A tryptophan sat on a loop just past the end of a helix, followed by a proline and an aspartate. That loop, together with a nearby helical face, formed the site on our target, a bacterial JAB domain-containing protein, and the binder was a nanobody. Every structure and binding effect here was computed rather than measured, and any of them could be mistaken.

The target: MKDLFDYYEGEQERCGLIIDGAIFETPNVHPDPKEGFEIDAADVVRYIDQIEGIWHTHPGASSVLSGADKAYMEMWPDVSHFIVGLEGITEYKVENGVVLDANHIPR

The starting nanobody: EVQLVESGGGTVQPGGSLRLSCEVSGTFFKVYMMGWDRQAPGKQRELVATIFFKGSTKYADSVKGRFAISRDKDKNTVYLEMNNLKPEDTAVYYCDVKYYDEEEEEVGDSWGQGTQVTVSS

The predicted pose of the binder on its target:
């Protein structure tokens, strides 16, 4: 998933889906996109059979999840979650209701 | 639109077991999350168990290890196996679902009228 680094630009959080190894960007519908992200649930569910992951970026910050990120991951526990930060990309997974750091790709 | 048909409630002694069912029917929809809430008299409704599209589950702490949620994807049916029931499990149990409406291309949710579970000696 190193190609996610291509989306690390700008001052707002960017987000999207991973389908069959391909990266797709979706609109960030969060009311304050500099401070958070949200993907329209209809976009997630429309592709739910095919989604492998959900990703978002942390402009100017690390790939460490926030409390809001943790809550979001708990709502979609069936997929991998990728956060793109200054230092790299961290993959998170949800196992038995617990969000776990699963992998890290350095810059 | 979706329709929900709940069954399986009743009265049991402490330590007993019940199995709740909820069948979801309709056209042009896809269920992506199913679950059970409950509400005891004088208390707020609380989440009991949830099952997500690919089979991940979530439980309230008070029921972990005693309740098991499962689904039959072919019939859009969710089950709640309730074991080692306690008086504090007495409540009206509501099936809830979140679905994608394929015609409107929007998400929606629905829940049933509830089924009474009573645990008494």
């Amino acid at each position: 998933m190193k190609d996610l680094f291509d989306y690390y630009e700008g001052e707002q959080e960017r987000c999207g889906l991973i389908i069959d190894g391909a990266i797709f960007e979706t609109p960030n519908v969060h009311p304050d996109p500099k401070e958070g992200f949200e993907i329209d649930a209809a976009d997630v569910v429309r592709y739910i059979d095919q989604i492998e992951g959900i990703w978002h970026t942390h402009p100017g910050a690390s790939s460490v999840l926030s409390g809001a990120d943790k809550a979001y991951m708990e709502m979609w526990p069936d997929v991998s979650h990728f956060i793109v930060g200054l230092e790299g990309i961290t993959e998170y997974k949800v196992e038995n209701g617990v969000v776990l750091d699963a992998n890290h790709i350095p810059r | 639109e979706v329709q929900l048909v709940e069954s399986g409630g009743g009265t049991v002694q402490p330590g007993g077991s019940l199995r709740l069912s909820c069948e979801v029917s309709g056209t042009f929809f896809k269920v992506y999350m199913m679950g059970w809430d409950r509400q005891a008299p004088g208390k707020q409704r609380e989440l009991v168990a949830t099952i997500f599209f690919k089979g991940s589950t979530k439980y309230a702490d008070s029921v972990k290890g005693r309740f098991a949620i499962s689904r039959d994807k072919d019939k859009n049916t969710v089950y709640l196996e309730m074991n080692n029931l306690k008086p504090e499990d007495t409540a009206v149990y509501y099936c809830d679902v979140k679905y994608y409406d394929e015609e409107e291309e929007e998400v929606g949710d629905s829940w049933g009228q509830g089924t009474q579970v009573t645990v008494s000696s």

Residues are numbered sequentially along each chain, without an antibody numbering scheme. The nanobody's CDR2 lay against the target's I48, D49, P77 and D78, CDR1 reached V45, D49 and W76, and CDR3 covered A41, A42 and V45. Each mutant was built on, and compared with, the best design so far, called the reference.

## Mutant 1

With F52W+F53Y in CDR2, the predicted hold on the target was firmer than the starting design's. W52 still lay against the target's P77 and added a hydrogen bond to the M75 backbone. Y53 kept the packing on I48 and D49 and gained a hydrogen bond to D49. Both swaps kept an aromatic surface while adding a donor, so either could have helped. This became the reference.

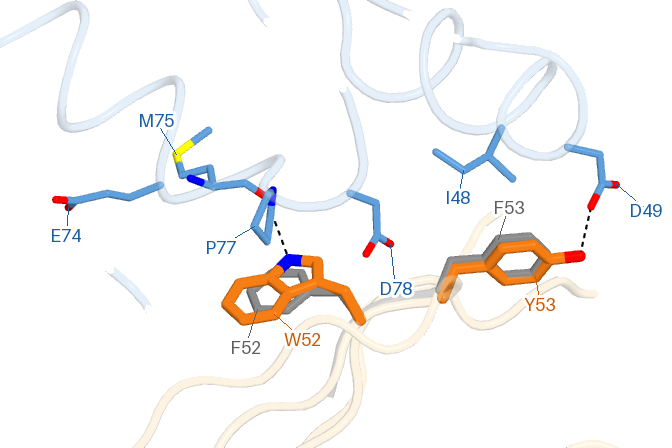
F53Y and F52W near the target's D49, M75 and P77, with old side chains gray, new ones orange and target residues blue. In every panel, a dashed line is a polar contact in that particular model; the description keeps to bonds found in a majority of the models.

## Mutant 2

Y32E+W52F+Y53D+K54L reduced predicted binding sharply. No reliable pose emerged, so we can only consider what was removed: Y32's packing on the target's V45 and W76, the donors on W52 and Y53, and K54's hydrogen bonds to the I48 and I51 backbone. An aspartate near the target's D49 may also have been repelled.

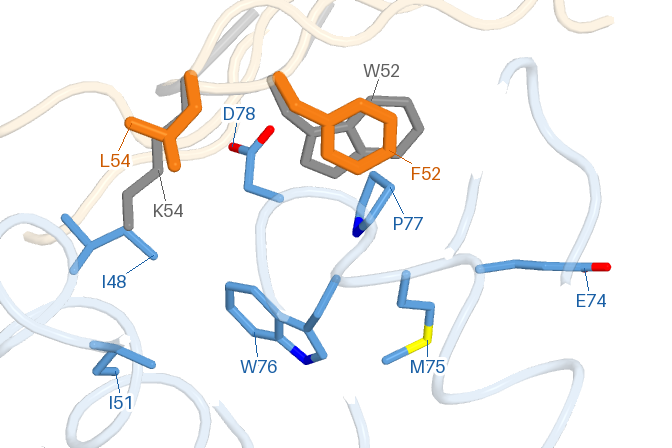
K54L and W52F, laid onto the earlier design's pose, near the target's I48, I51 and P77.

## Mutant 3

Y32N+Y53M+S56D+T57N was strongly unfavorable for predicted binding, and the complex could not be placed with confidence. In the reference, S56 hydrogen-bonded to the target's D78 and the P77 backbone, while T57 only grazed N96 and G97. Replacing that serine with an acid, and removing both tyrosine rings, plausibly undermined the fit.

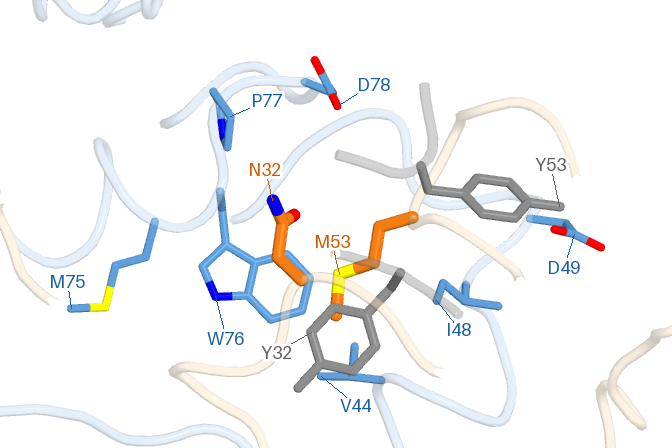
Y53M and Y32N near the target's I48, D49 and W76.

## Mutant 4

The K30L+Y32L+V107I+G108Y change helped predicted binding. In CDR3, V107 had touched the target's A41 and A42, whereas the larger I107 reached A41, M75 and W76. In CDR1, L32 kept W76 but left V45, and L30 gave up a salt bridge to D49. Y108 made no lasting contact.

Elsewhere, the binder's K58 settled against N96 and G97, Y100 left R46, and W52 traded its hydrogen bond for packing on M75. Better nonpolar packing may have outweighed the polar losses, though no single swap could be credited. This became the reference.

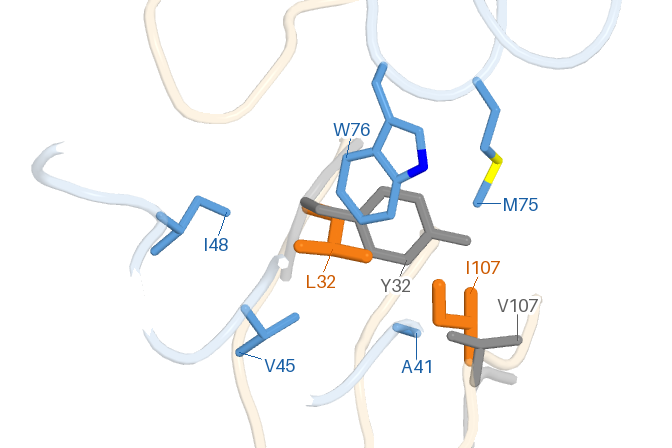
V107I and Y32L near the target's A41, M75 and W76, with the old binder laid onto the new pose.

## Mutant 5

For Y59S+E105K, the modelled hold was neither firmer nor looser. Binder residue 59 hydrogen-bonded to the target's N96 through its own backbone, which serine did equally well. E105 had only brushed A42, and K105 made no steady contact. The reference stayed.

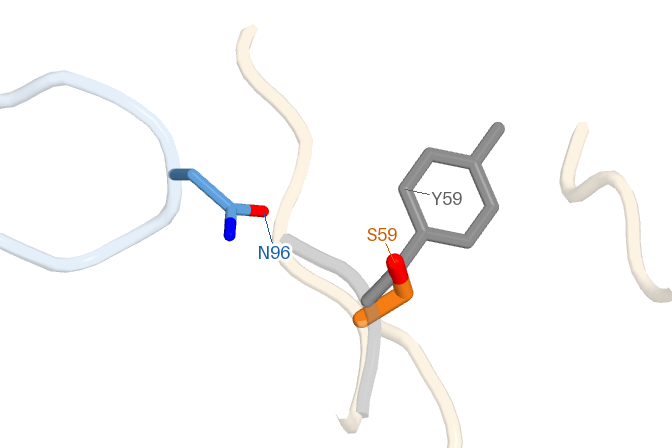
Y59S beside the target's N96.

## Mutant 6

Y53F+G55Y reduced predicted binding. F53 still packed on the target's I48 and D49, but without the hydroxyl it lost the hydrogen bond to D49. Y55, like the glycine before it, hardly touched D78. The missing hydroxyl was a likely cause, although losing glycine's flexibility could also have mattered.

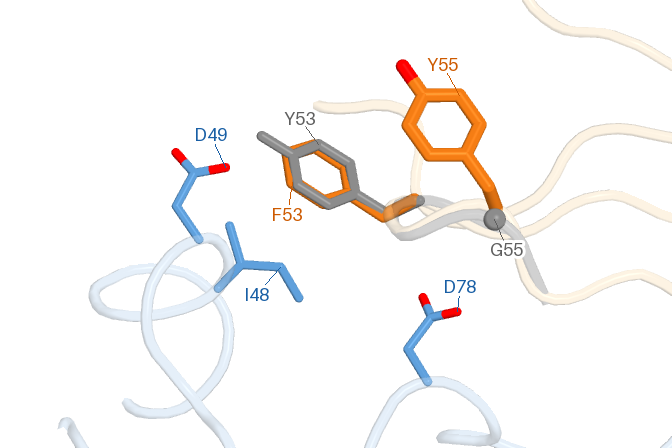
Y53F and G55Y beside the target's I48, D49 and D78.

## Mutant 7

W52F+Y53F+K54R+I107V was unfavorable in the prediction. F52 and R54 preserved their predecessors' contacts, but F53 retained only the target's I48, and V107 left M75 and W76 and just skimmed A41. The binder's L32 also lost W76, and S56 lost backbone hydrogen bonds with P77 and D78. Conservative swaps had apparently loosened both sides of the interface.

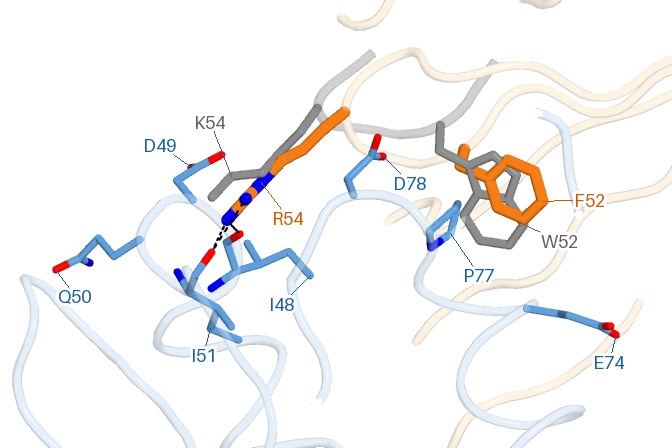
K54R and W52F near the target's I48, I51, P77 and D78.

## Mutant 8

The Y53L+K54N+Y59S+I107W change hurt predicted binding badly and left no trustworthy pose. Leucine could not donate to the target's D49, asparagine was probably too short for lysine's reach to the I48 and I51 backbone, and tryptophan may have crowded the space by M75 and W76.

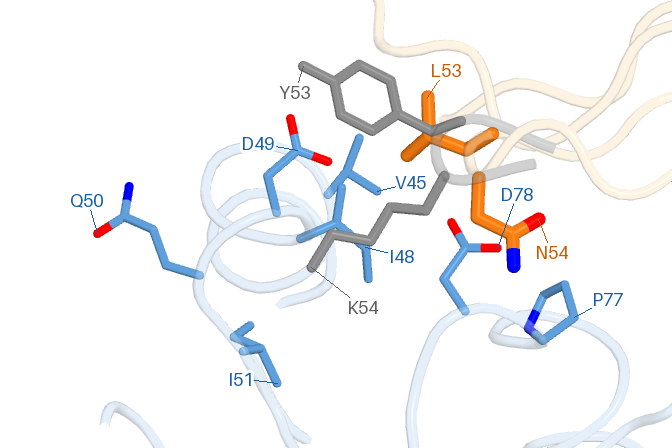
K54N and Y53L near the target's I48, D49 and I51.

## Mutant 9

With L30I+Y53D+G55R+K98G, the computed hold was far looser, and the binding position was uncertain. The binder's L30, G55 and K98 had made little or no contact in the reference. Suspicion therefore fell on Y53D, which replaced a donor to the target's D49 with a like charge, though the other swaps could have reshaped the loops.

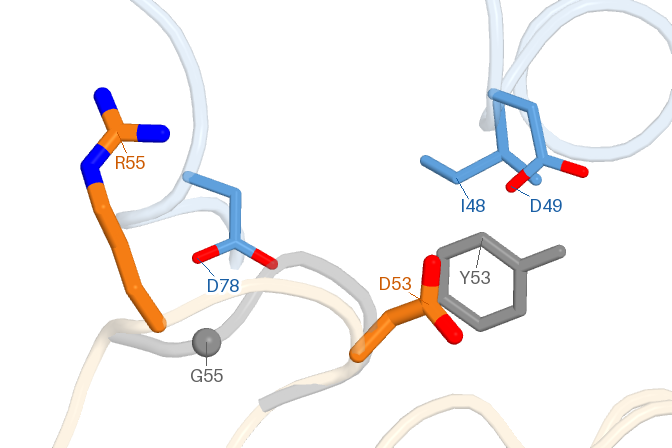
Y53D and G55R near the target's I48, D49 and D78.

## Mutant 10

K58Q+Y100F improved predicted binding. Q58 lay against the target's N96 and G97 just as lysine had, and F100 covered A41, A42 and V45 just as tyrosine had, so the contacts did not explain the gain. Y100 no longer hydrogen-bonded to R46 in the reference, and shedding its hydroxyl may have suited this nonpolar patch. This became the reference.

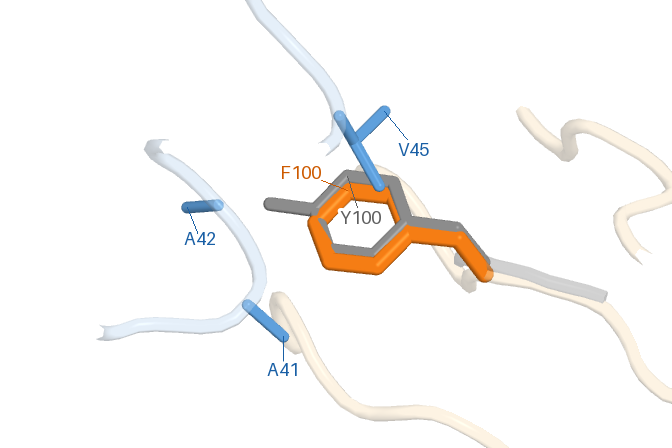
Y100F against the target's A41, A42 and V45.

## Mutant 11

Y53L+G55A+Q58R+Y59M was predicted to be highly unfavorable. A55, R58 and M59 reproduced the earlier contacts. L53, however, touched only the target's I48, losing all contact with D49 and its backbone hydrogen bond to D78. That suggested a nonpolar side chain alone was insufficient here.

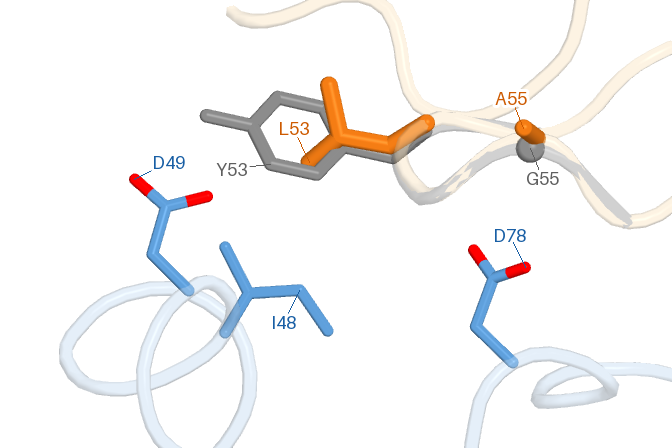
Y53L and G55A beside the target's I48, D49 and D78.

## Mutant 12

The G55Q+Y59V+F100L+E105Y change hurt modelled binding. L100 kept the target's V45 but lost A41 and A42, while the other swaps left their own contacts unchanged. The binder's I107 also slipped off A41 and W76, and Y53 stopped packing on D49. The ring at 100 may have helped seat its neighbors.

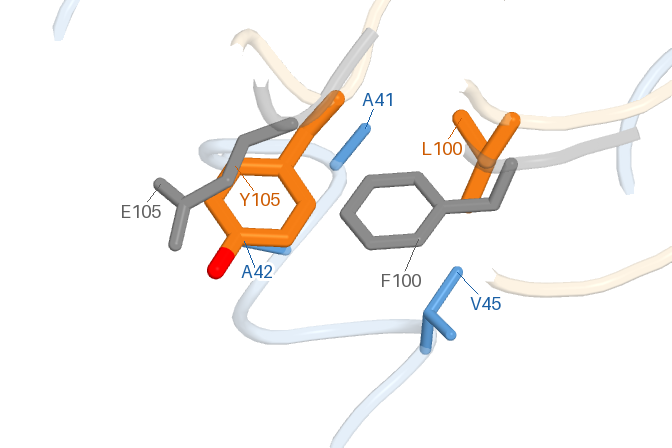
F100L and E105Y beside the target's A41, A42 and V45.

## Mutant 13

With Y53S+F100V, the predicted hold was much looser. S53 kept only its backbone hydrogen bond to the target's D78, so a hydroxyl on a short side chain evidently could not replace tyrosine. V100 reached only V45, and the binder's K98 and I107 both left M75. A new salt bridge from the binder's E104 to the target's R46 did not compensate.

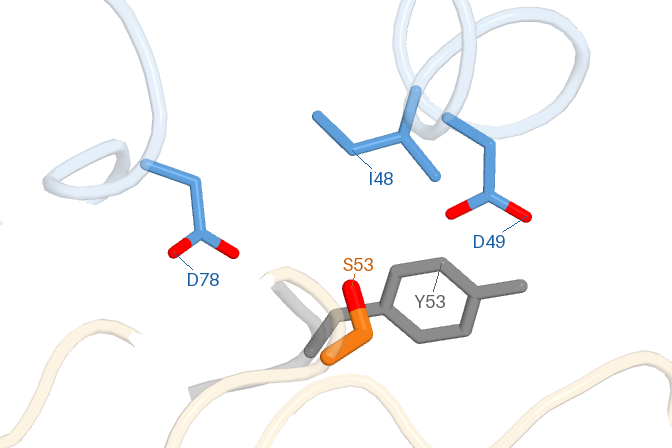
Y53S beside the target's I48, D49 and D78.

## Mutant 14

Y53F+Y59D reduced computed binding. D59 kept the backbone hydrogen bond to the target's N96, and F53 kept its packing, but the hydrogen bond to D49 disappeared. This again pointed to the tyrosine hydroxyl, although the added charge at 59 could have contributed.

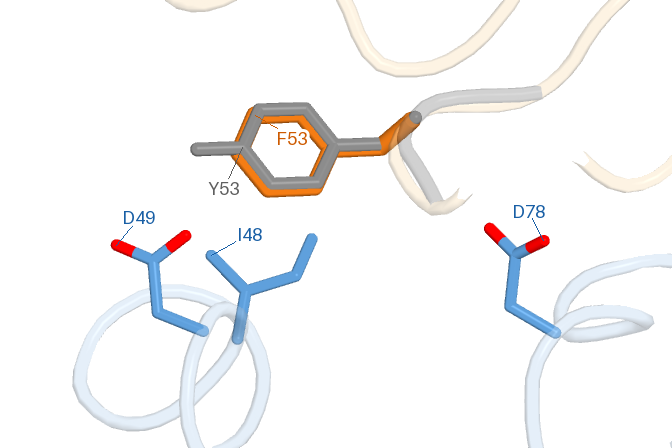
Y53F beside the target's I48, D49 and D78.

## Mutant 15

L32V+Y59L was unfavorable for predicted binding. V32 still touched the target's W76, L59 still bonded to N96, and the binder's E105 even gained a salt bridge to R46. The contacts left the loss unexplained, though the shorter valine may have fitted less snugly.

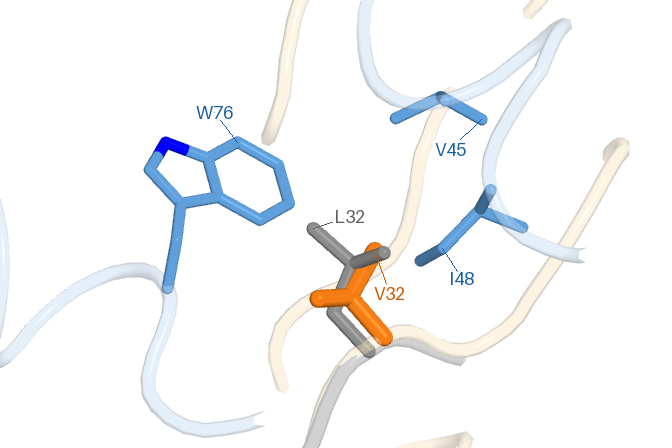
L32V beside the target's V45, I48 and W76.

## Mutant 16

The T57E+F100L change hurt predicted binding. Binder residue 57 stayed marginal, now brushing only the target's N96. L100 again kept V45 but lost A41 and A42, suggesting that a flat ring spanned this helical face better than a branched side chain.

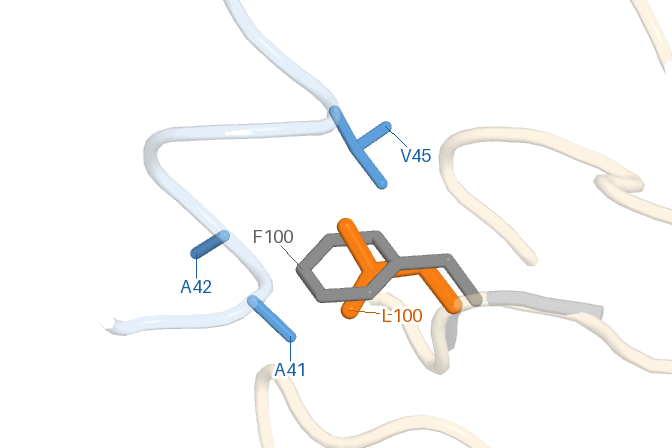
F100L beside the target's A41, A42 and V45.

## What the predictions favored

The best design was mutant 10, which carried F52W+F53Y, K30L+Y32L+V107I+G108Y and K58Q+Y100F. It had a confidently modelled interface and was predicted to bind far better than the start.

Its sequence: EVQLVESGGGTVQPGGSLRLSCEVSGTFFLVLMMGWDRQAPGKQRELVATIWYKGSTQYADSVKGRFAISRDKDKNTVYLEMNNLKPEDTAVYYCDVKYFDEEEEEIYDSWGQGTQVTVSS

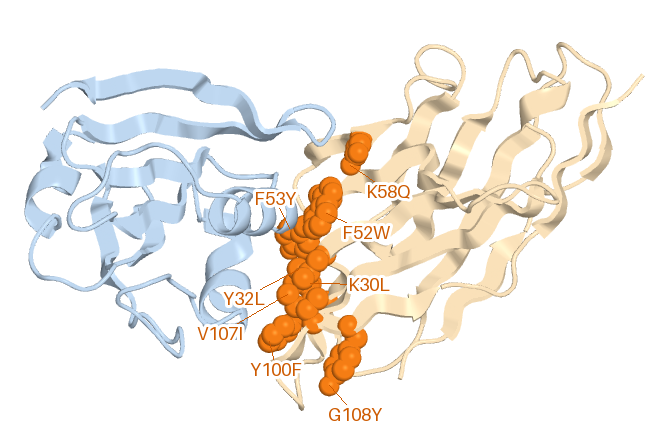
The final complex, with the target pale blue, the binder pale orange and side chains that differ from the start as orange spheres.

Because swaps always came in groups, these preferences remain inferences. The predictions most consistently favored tyrosine at binder position 53, with its ring on the target's I48 and its hydroxyl reaching D49. Around it, they favored tryptophan at 52 against M75 and P77, a long donor such as lysine at 54 for the I48 and I51 backbone, and a small hydroxyl-bearing residue at 56 for D78.

On the nonpolar side, they favored phenylalanine at 100 across the target's A41, A42 and V45, isoleucine at 107 against A41, M75 and W76, and leucine at 32 on W76. Glutamine suited position 58 beside N96 and G97, while 59 bonded through its backbone.

They argued against acids near the target's D49 and D78, any of the replacements tried for Y53, smaller side chains at 100 or 107, and counting on peripheral salt bridges to R46 to make up for lost packing.